# Binder edits against a putative Filomicrobium transcriptional regulator

The target was the effector-binding domain/component of a putative transcriptional regulator from Filomicrobium.

Target sequence: MSYVIEVVTLEAQPALSVRFRARPEDLGRKFLELLPQVLDVTESQNGEMAGAPFARYLDVAGPELEVEVGLPLTTTLEGNGQVLSKPLPGGPAVMTWHIGHYEELGKAHAALAEWVSTNQREVAGGPWEIYFSDPSDDDDPKGWRTQVVLPLIPEIKAT

Starting 80-residue minibinder: MKKKKKLDDEEKEQLEKLLDKLAKLGFNFDDSSGKSAKSSKKIRGQFEFIEEYYEKGNSYAFIAAILHEVYFIYRFLKKR

Predicted starting complex, target first:
């Protein structure tokens, strides 16, 4: 199945998140420890999500990964020592939709990387994934929609 | 030897606490027509769904599976 790739200009997205480093085998434990704090800080301020939650992979080159997981918000809320109040970045990006099982998301990332190489663009930072679920199809992978976003360095075109 | 991932006792406790927290928020919209039994069955299925992704050994997919359930529950919270 081919991916439809869209070039977009994003607006900065207010968010609350946690950022952590862990070895791949420890990501799950760290995430389980930290996610409740994002939920608590959001709920304590009567926060309203602006969309689906996200995971951002900031550094995957070394033995430890750097990951940021969070909730997009309709307004800027205050963080604390563990929970960051920092928007998802705006600017040029490419994105695509992945339908189905999460272990196959690598195919979507590969499609974006190929597009970037073919179009001679430069990546501005780590990609993020946004996980939409369909309440009517939560047992059917055809209802699992994941948006994958890859931010780009702005292009300067000669006229 | 194949690497086999199982949630240890601490991880199970953390996942149960998270799902209990989400379930309490989801029950705020339970009508009195008996949907609470459906909600309880859904929560148990959520634990098993997330546990399956952990056992696959793909930490990226495990995070995705949990966030999948967070969004599902949060949408019920918006119903008041």
């Amino acid at each position: 199945m081919s991916y439809v790739i869209e070039v977009v200009t994003l607006e900065a997205q207010p968010a609350l998140s946690v950022r952590f480093r862990a070895r791949p085998e420890d990501l799950g434990r760290k995430f389980l420890e930290l996610l409740p704090q994002v939920l608590d800080v959001t709920e304590s301020q009567n926060g309203e999500m602006a969309g689906a939650p996200f995971a951002r992979y900031l550094d995957v080159a070394g033995p430890e990964l750097e990951v940021e997981v969070g909730l997009p918000l309709t307004t800027t809320l205050e963080g604390n020592g563990q929970v960051l109040s920092k928007p998802l970045p705006g600017g040029p990006a490419v994105m695509t939709w992945h339908i189905g099982h999460y272990e196959e998301l690598g195919k979507a990332h590969a499609a974006l990387a190929e597009w970037v190489s073919t179009n001679q663009r430069e990546v501005a930072g780590g990609p993020w994934e946004i996980y939409f679920s369909d309440p009517s199809d939560d047992d059917d992978p055809k209802g699992w929609r994941t948006q994958v976003v890859l931010p780009l360095i702005p292009e300067i075109k000669a006229t | 030897m194949k690497k086999k991932k199982k949630l240890d006792d601490e991880e199970k406790e953390q996942l149960e606490k998270l799902l209990d927290k989400l379930a309490k928020l989801g029950f705020n919209f339970d009508d009195s027509s008996g949907k609470s039994a459906k909600s309880s069955k859904k929560i148990r299925g959520q634990f098993e769904f997330i546990e399956e992704y952990y056992e696959k050994g793909n930490s990226y997919a495990f995070i995705a599976a949990i966030l999948h359930e967070v969004y599902f529950i949060y949408r019920f919270l918006k119903k008041r």

None of these binders was made or assayed, and all structures and binding effects are predictions.

## Step 1: Y60R

Binder Y60, in helix 3, lay against target Y57 and L65. With Y60R, the binder was predicted to bind more tightly, and this variant became the parent, the best design so far. Arginine kept the Y57 contact and exchanged L65 for a salt bridge with target E129. Its long chain probably suited a site offering both an aromatic ring and an acid.

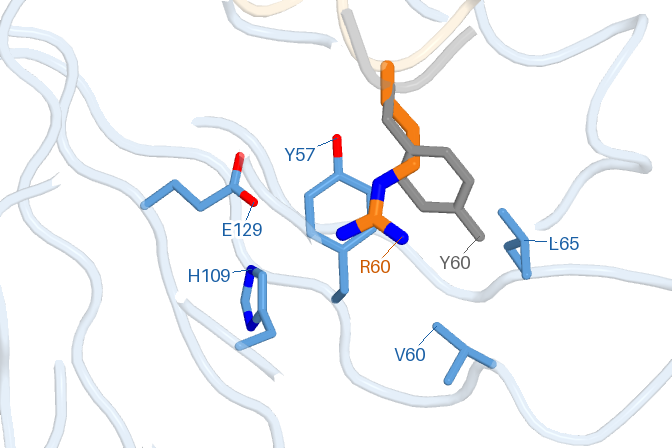
Y60R (old side chain gray, new orange) is shown with target residues in blue, including Y57, L65 and E129. These views use one predicted model apiece and draw its polar contacts as dashes; the description keeps to bonds found in a majority of the models.

## Step 2: E11R

Binder E11, in helix 1, touched target R29 and formed a salt bridge with it. Following E11R, the complex showed essentially unchanged predicted binding, and the parent was kept. The edit put two positive charges close together at little apparent cost, suggesting that the original pair contributed little.

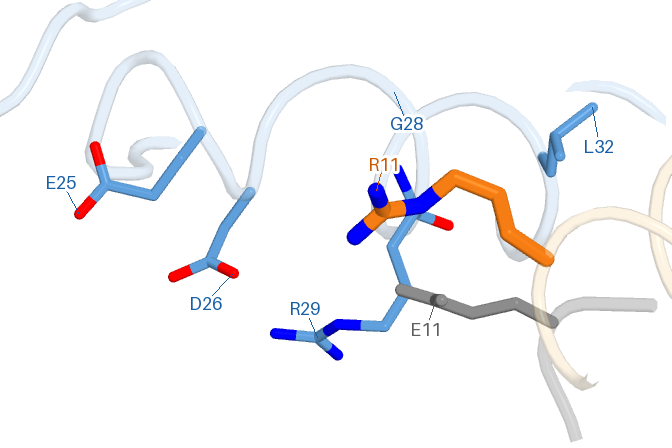
E11R is shown with target E25, D26 and R29.

## Step 3: V70M

Binder V70, in helix 3, rested on target P53. In terms of predicted binding, V70M was a step backward and was discarded. Methionine retained P53 and also reached target L35, so the contacts do not explain the loss. A longer, more flexible chain may have fitted less comfortably.

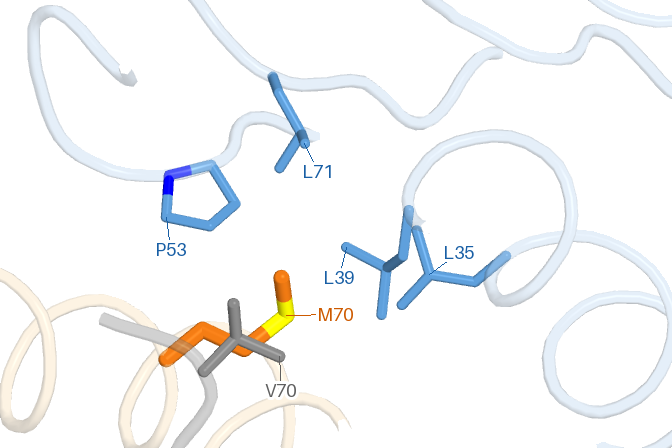
V70M is shown with target L35, L39 and P53.

## Step 4: L25I and N28K

Binder L25, in helix 1, only grazed target E43, and loop residue N28 had no persistent contact. Following L25I and N28K, predicted binding was enhanced, and both edits entered the parent. I25 settled against E43 and K28 formed a salt bridge with it, while binder Y74 moved its hydrogen bond there from the target M49 backbone. Fuller engagement of this acid may explain the gain, though neither edit was isolated.

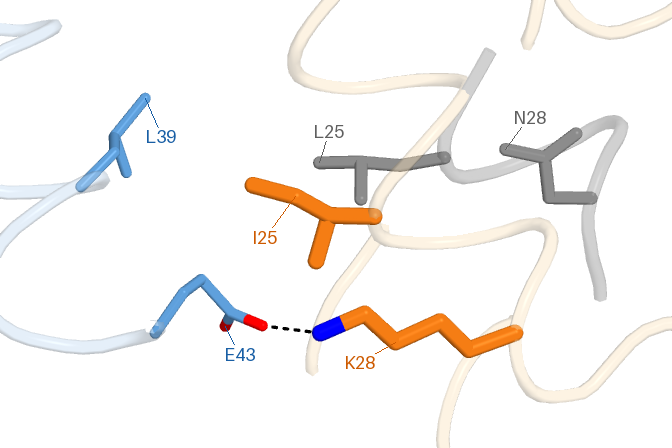
L25I and N28K are shown with target L39 and E43.

## Step 5: K21L and I63F

Binder K21, in helix 1, lay on target L39 and paired with D40, while I63, in helix 3, contacted target F31. For the binder carrying K21L and I63F, the modelled association was strongly disfavored, and the parent stood. L21 touched target P36, L39 and D40 without the salt bridge, and F63 reached target L27, F31, A55 and V69. Either the lost charge pair or crowding by the ring could have been responsible.

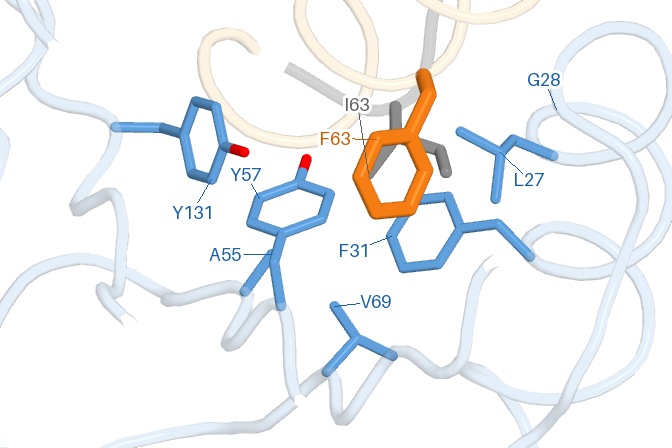
I63F is shown with target L27, F31, A55 and V69.

## Step 6: H68Y and Y74R

In helix 3, binder H68 contacted target Y102, S133, D138 and W144, hydrogen-bonding to D138 and, through backbone, to S133. Binder Y74 lay on target M49 and hydrogen-bonded to E43. With H68Y and Y74R, the binder was predicted to bind less tightly, so neither was retained. Y68 touched target Y131, F132 and W144 and bonded to T146, while R74 kept only M49. The loss of the original hydrogen bonds at either position may have mattered.

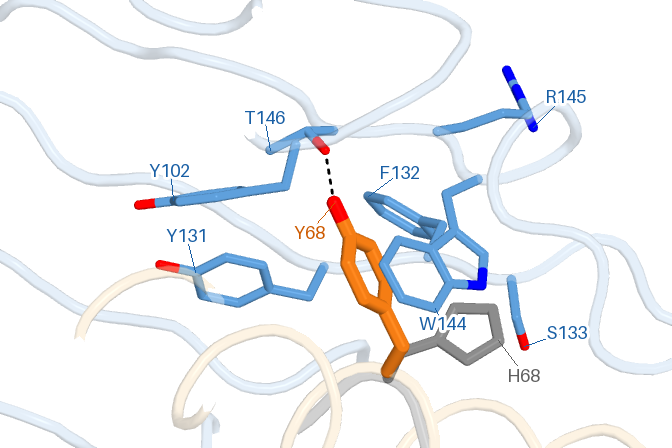
H68Y is shown with target Y131, F132, W144 and T146.

## Step 7: L15F and R60H

Binder L15, in helix 1, touched target L32, and R60 held its contacts with target Y57 and E129. Following L15F and R60H, the complex showed impaired predicted binding, and the parent remained. F15 found no additional partner. H60 kept Y57 and added target L105, but a hydrogen bond replaced the E129 salt bridge. This fitted a preference for positive charge at position 60, although L15F may have contributed.

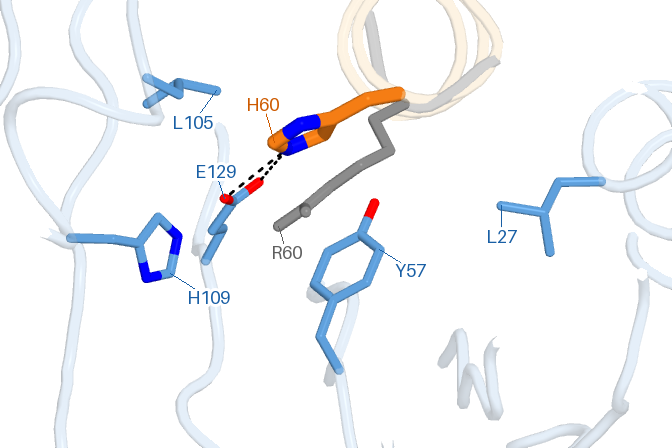
R60H is shown with target Y57, L105 and E129.

## Step 8: L18M and R44I

Binder L18, in helix 1, leaned on target L35, whereas R44, in helix 2, had no lasting contact. In computed binding, L18M with R44I fell behind the parent and was dropped. M18 spread across target L32, L35 and P36, and I44 stayed out of contact. Binder Y74 lost its bond to target E43, but the cause of the decline was unclear.

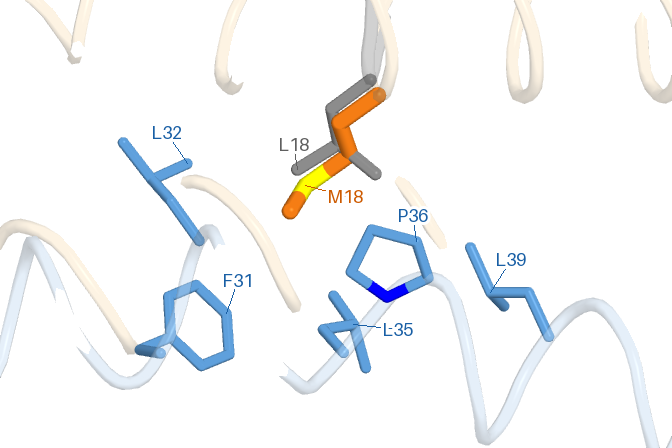
L18M is shown with target L32, L35 and P36.

## Step 9: S59L

Binder S59, at the start of helix 3, hydrogen-bonded to the backbone of target P24 and touched L27. Following S59L, predicted binding was reduced, and serine was kept. Leucine retained L27 but had no hydroxyl to offer the backbone, which probably accounted for the loss.

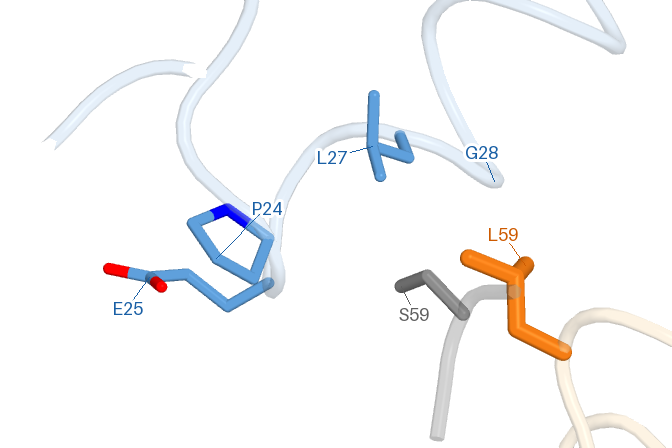
S59L is shown with target P24, L27 and G28.

## Step 10: Q46F and K78H

Binder Q46, in helix 2, brushed target D138 and D139, and K78, in helix 3, hydrogen-bonded to the target G47 backbone. With Q46F and K78H, the modelled association was disfavored relative to the parent, which was retained. Neither new residue held a contact. Both may have been poorer partners for these acidic regions.

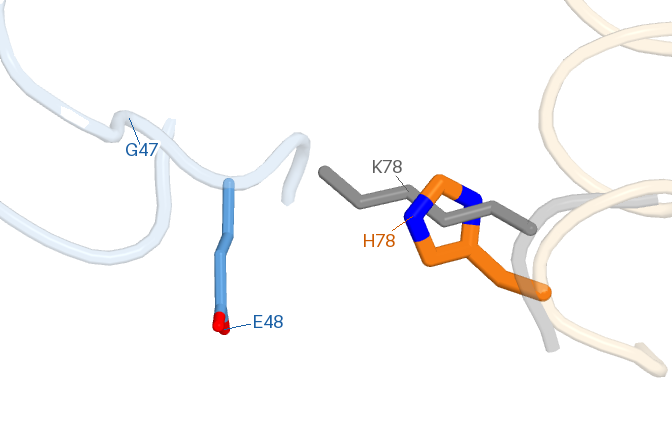
K78H is shown with target G47 and E48.

## Step 11: F29K and S33P

Binder loop residues F29 and S33 made no sustained contact with the target. With F29K and S33P, the binder was predicted to bind more tightly and became the parent. Neither replacement engaged the target, but binder I25 gained target L39, binder Q46 bonded to the target D138 backbone, and binder K78 paired with target E43. The effect was presumably indirect, perhaps through a stiffer or more polar loop.

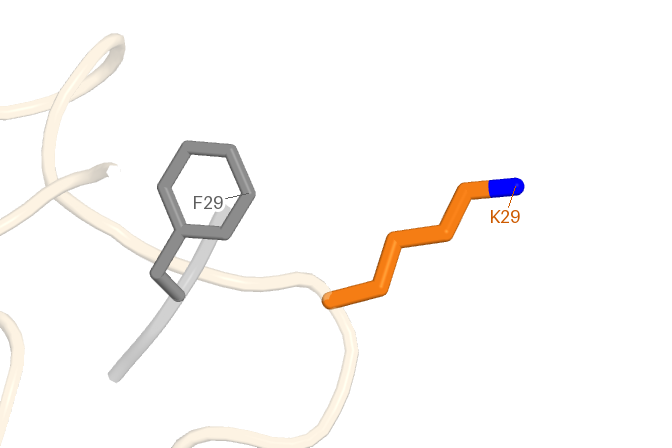
F29K is shown with the old binder laid onto the new pose and no target residue near enough to draw.

## Step 12: I66T and L77I

In helix 3, binder I66 touched target F31, while L77 had no regular partner. Following I66T and L77I, the complex showed improved predicted binding, and both edits were carried forward. T66 kept F31, and I77 remained out of contact. Binder L18 and Y54 gained target L32, and binder N58 bonded to target E103, while other contacts lapsed. A small repositioning may have helped, but the credit could not be divided.

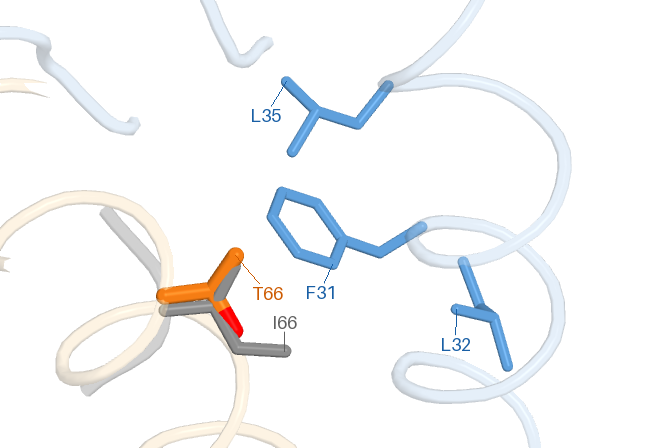
I66T is shown with target F31, L32 and L35.

## Step 13: H68A

Binder H68 now lay against target S133 and W144, hydrogen-bonding to D137, to the F132 backbone and, through backbone, to S133. In terms of predicted binding, H68A was a large step backward and was rejected. Alanine touched only target Y131 and P135. This single edit suggested that histidine anchored the target loop through both shape and hydrogen bonding.

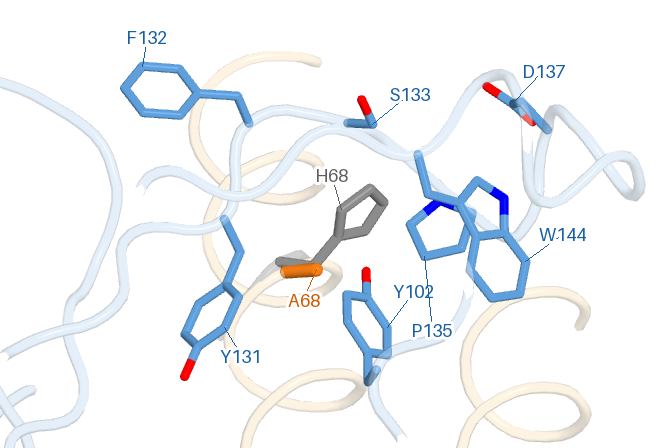
H68A is shown with target F132, S133, D137 and W144.

## Step 14: M1L and H68A

Binder M1, at the N-terminus, had no stable contact, while H68 held the same target loop. Following M1L and H68A, predicted binding was greatly reduced, leaving the parent in place. L1 made no contact, and A68 again reached only target Y131 and P135. Given the previous step, removing histidine was the likely cause.

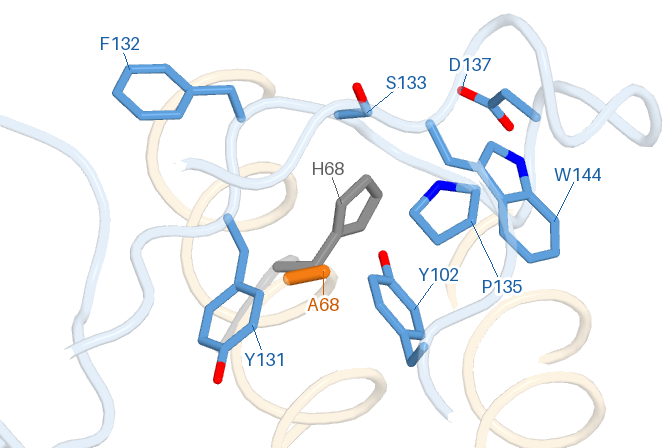
H68A is shown with target Y131, P135 and W144.

## Step 15: Q14L and I25M

In helix 1, binder Q14 touched target L32, and I25 spanned target L39 and E43. For the binder carrying Q14L and I25M, the computed association was less favorable, and both edits were discarded. L14 added target E33, while M25 lost L39. A nonpolar group beside an acid, or the loss of isoleucine's branched shape, could explain the result.

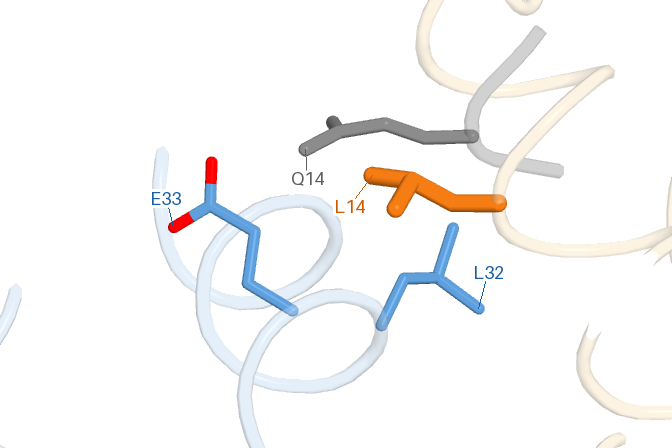
Q14L is shown with target L32 and E33.

## Step 16: Q46L and F72Y

Binder Q46 lightly touched target D138 and W144. Binder F72, in helix 3, lay on target D134 and P135, with a backbone hydrogen bond to S133. With Q46L and F72Y, the binder was predicted to bind far less tightly, and the parent stayed. L46 held no contact, and Y72 kept the bond but shifted from D134 and P135 onto S133. The added hydroxyl may have displaced the ring, though Q46L could share responsibility.

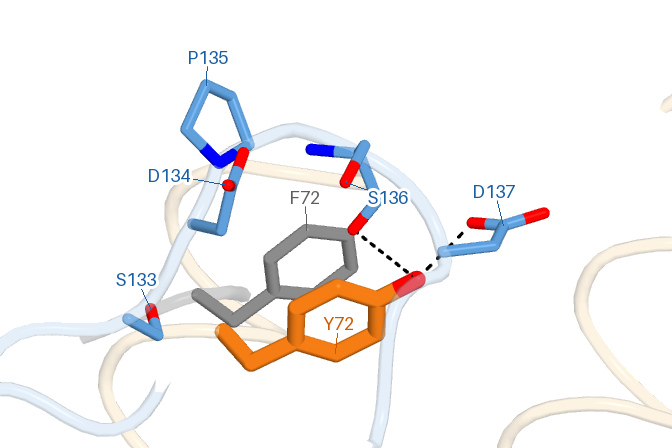
F72Y is shown with target S133, D134 and P135.

## Step 17: D20N and D30Y

Binder D20, in helix 1, and D30, in a loop, had no consistent target contacts. Following D20N and D30Y, the complex showed severely impaired predicted binding, and neither edit was adopted. The variant could not be placed reliably on the target, so its contacts offered no explanation.

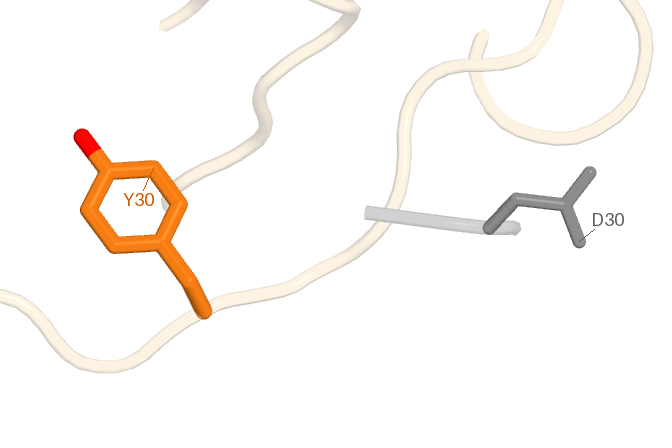
D30Y is shown with the variant laid onto the earlier design's pose and no target residue near enough to draw.

## The resulting design

The best design came from step 12 and carried L25I, N28K, F29K, S33P, Y60R, I66T and L77I. Its interface was modelled with confidence, and its predicted binding far exceeded that of the starting design.

Final sequence: MKKKKKLDDEEKEQLEKLLDKLAKIGFKKDDSPGKSAKSSKKIRGQFEFIEEYYEKGNSRAFIAATLHEVYFIYRFIKKR

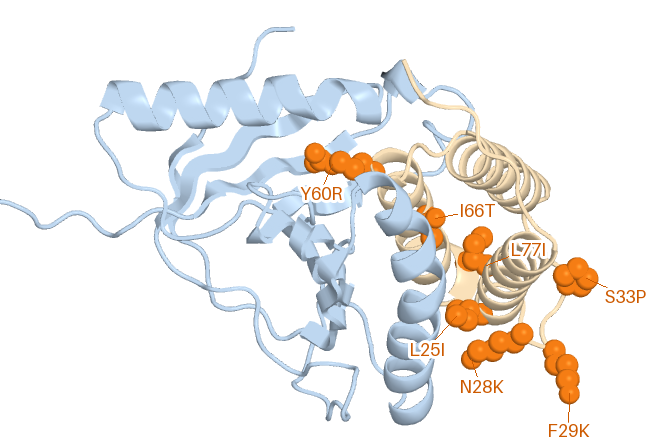
The whole final complex is shown with the target pale blue, the binder pale orange and the altered side chains as orange spheres.

## What the predictions favor

Binder helix 3 carried most of the interface. Its F62, I63, T66, L67, V70 and Y71 covered the largely nonpolar target surface around F31 and P53, while helix 1 placed L15, L18 and I25 along target L32 and L39. Variants with larger side chains at binder positions 15, 18, 63 or 70 fared worse even when contacts increased, although only V70M was tried alone.

Single edits gave the clearest guidance. The predictions favored histidine at binder position 68 against the target F132–D137 segment, arginine at 60 beside target Y57 and E129, and a small hydrogen-bonding residue at 59 by the target P24 backbone. Paired edits more tentatively supported binder K21 opposite target D40, binder Y74 and K78 near target E43, binder F72 on target P135, and polar glutamine at binder position 46.

The predictions thus argue against enlarging the nonpolar contact residues or sacrificing hydrogen bonds and salt bridges to target acids for extra packing. Positions outside the interface also call for care, since paired edits there moved predicted binding in both directions.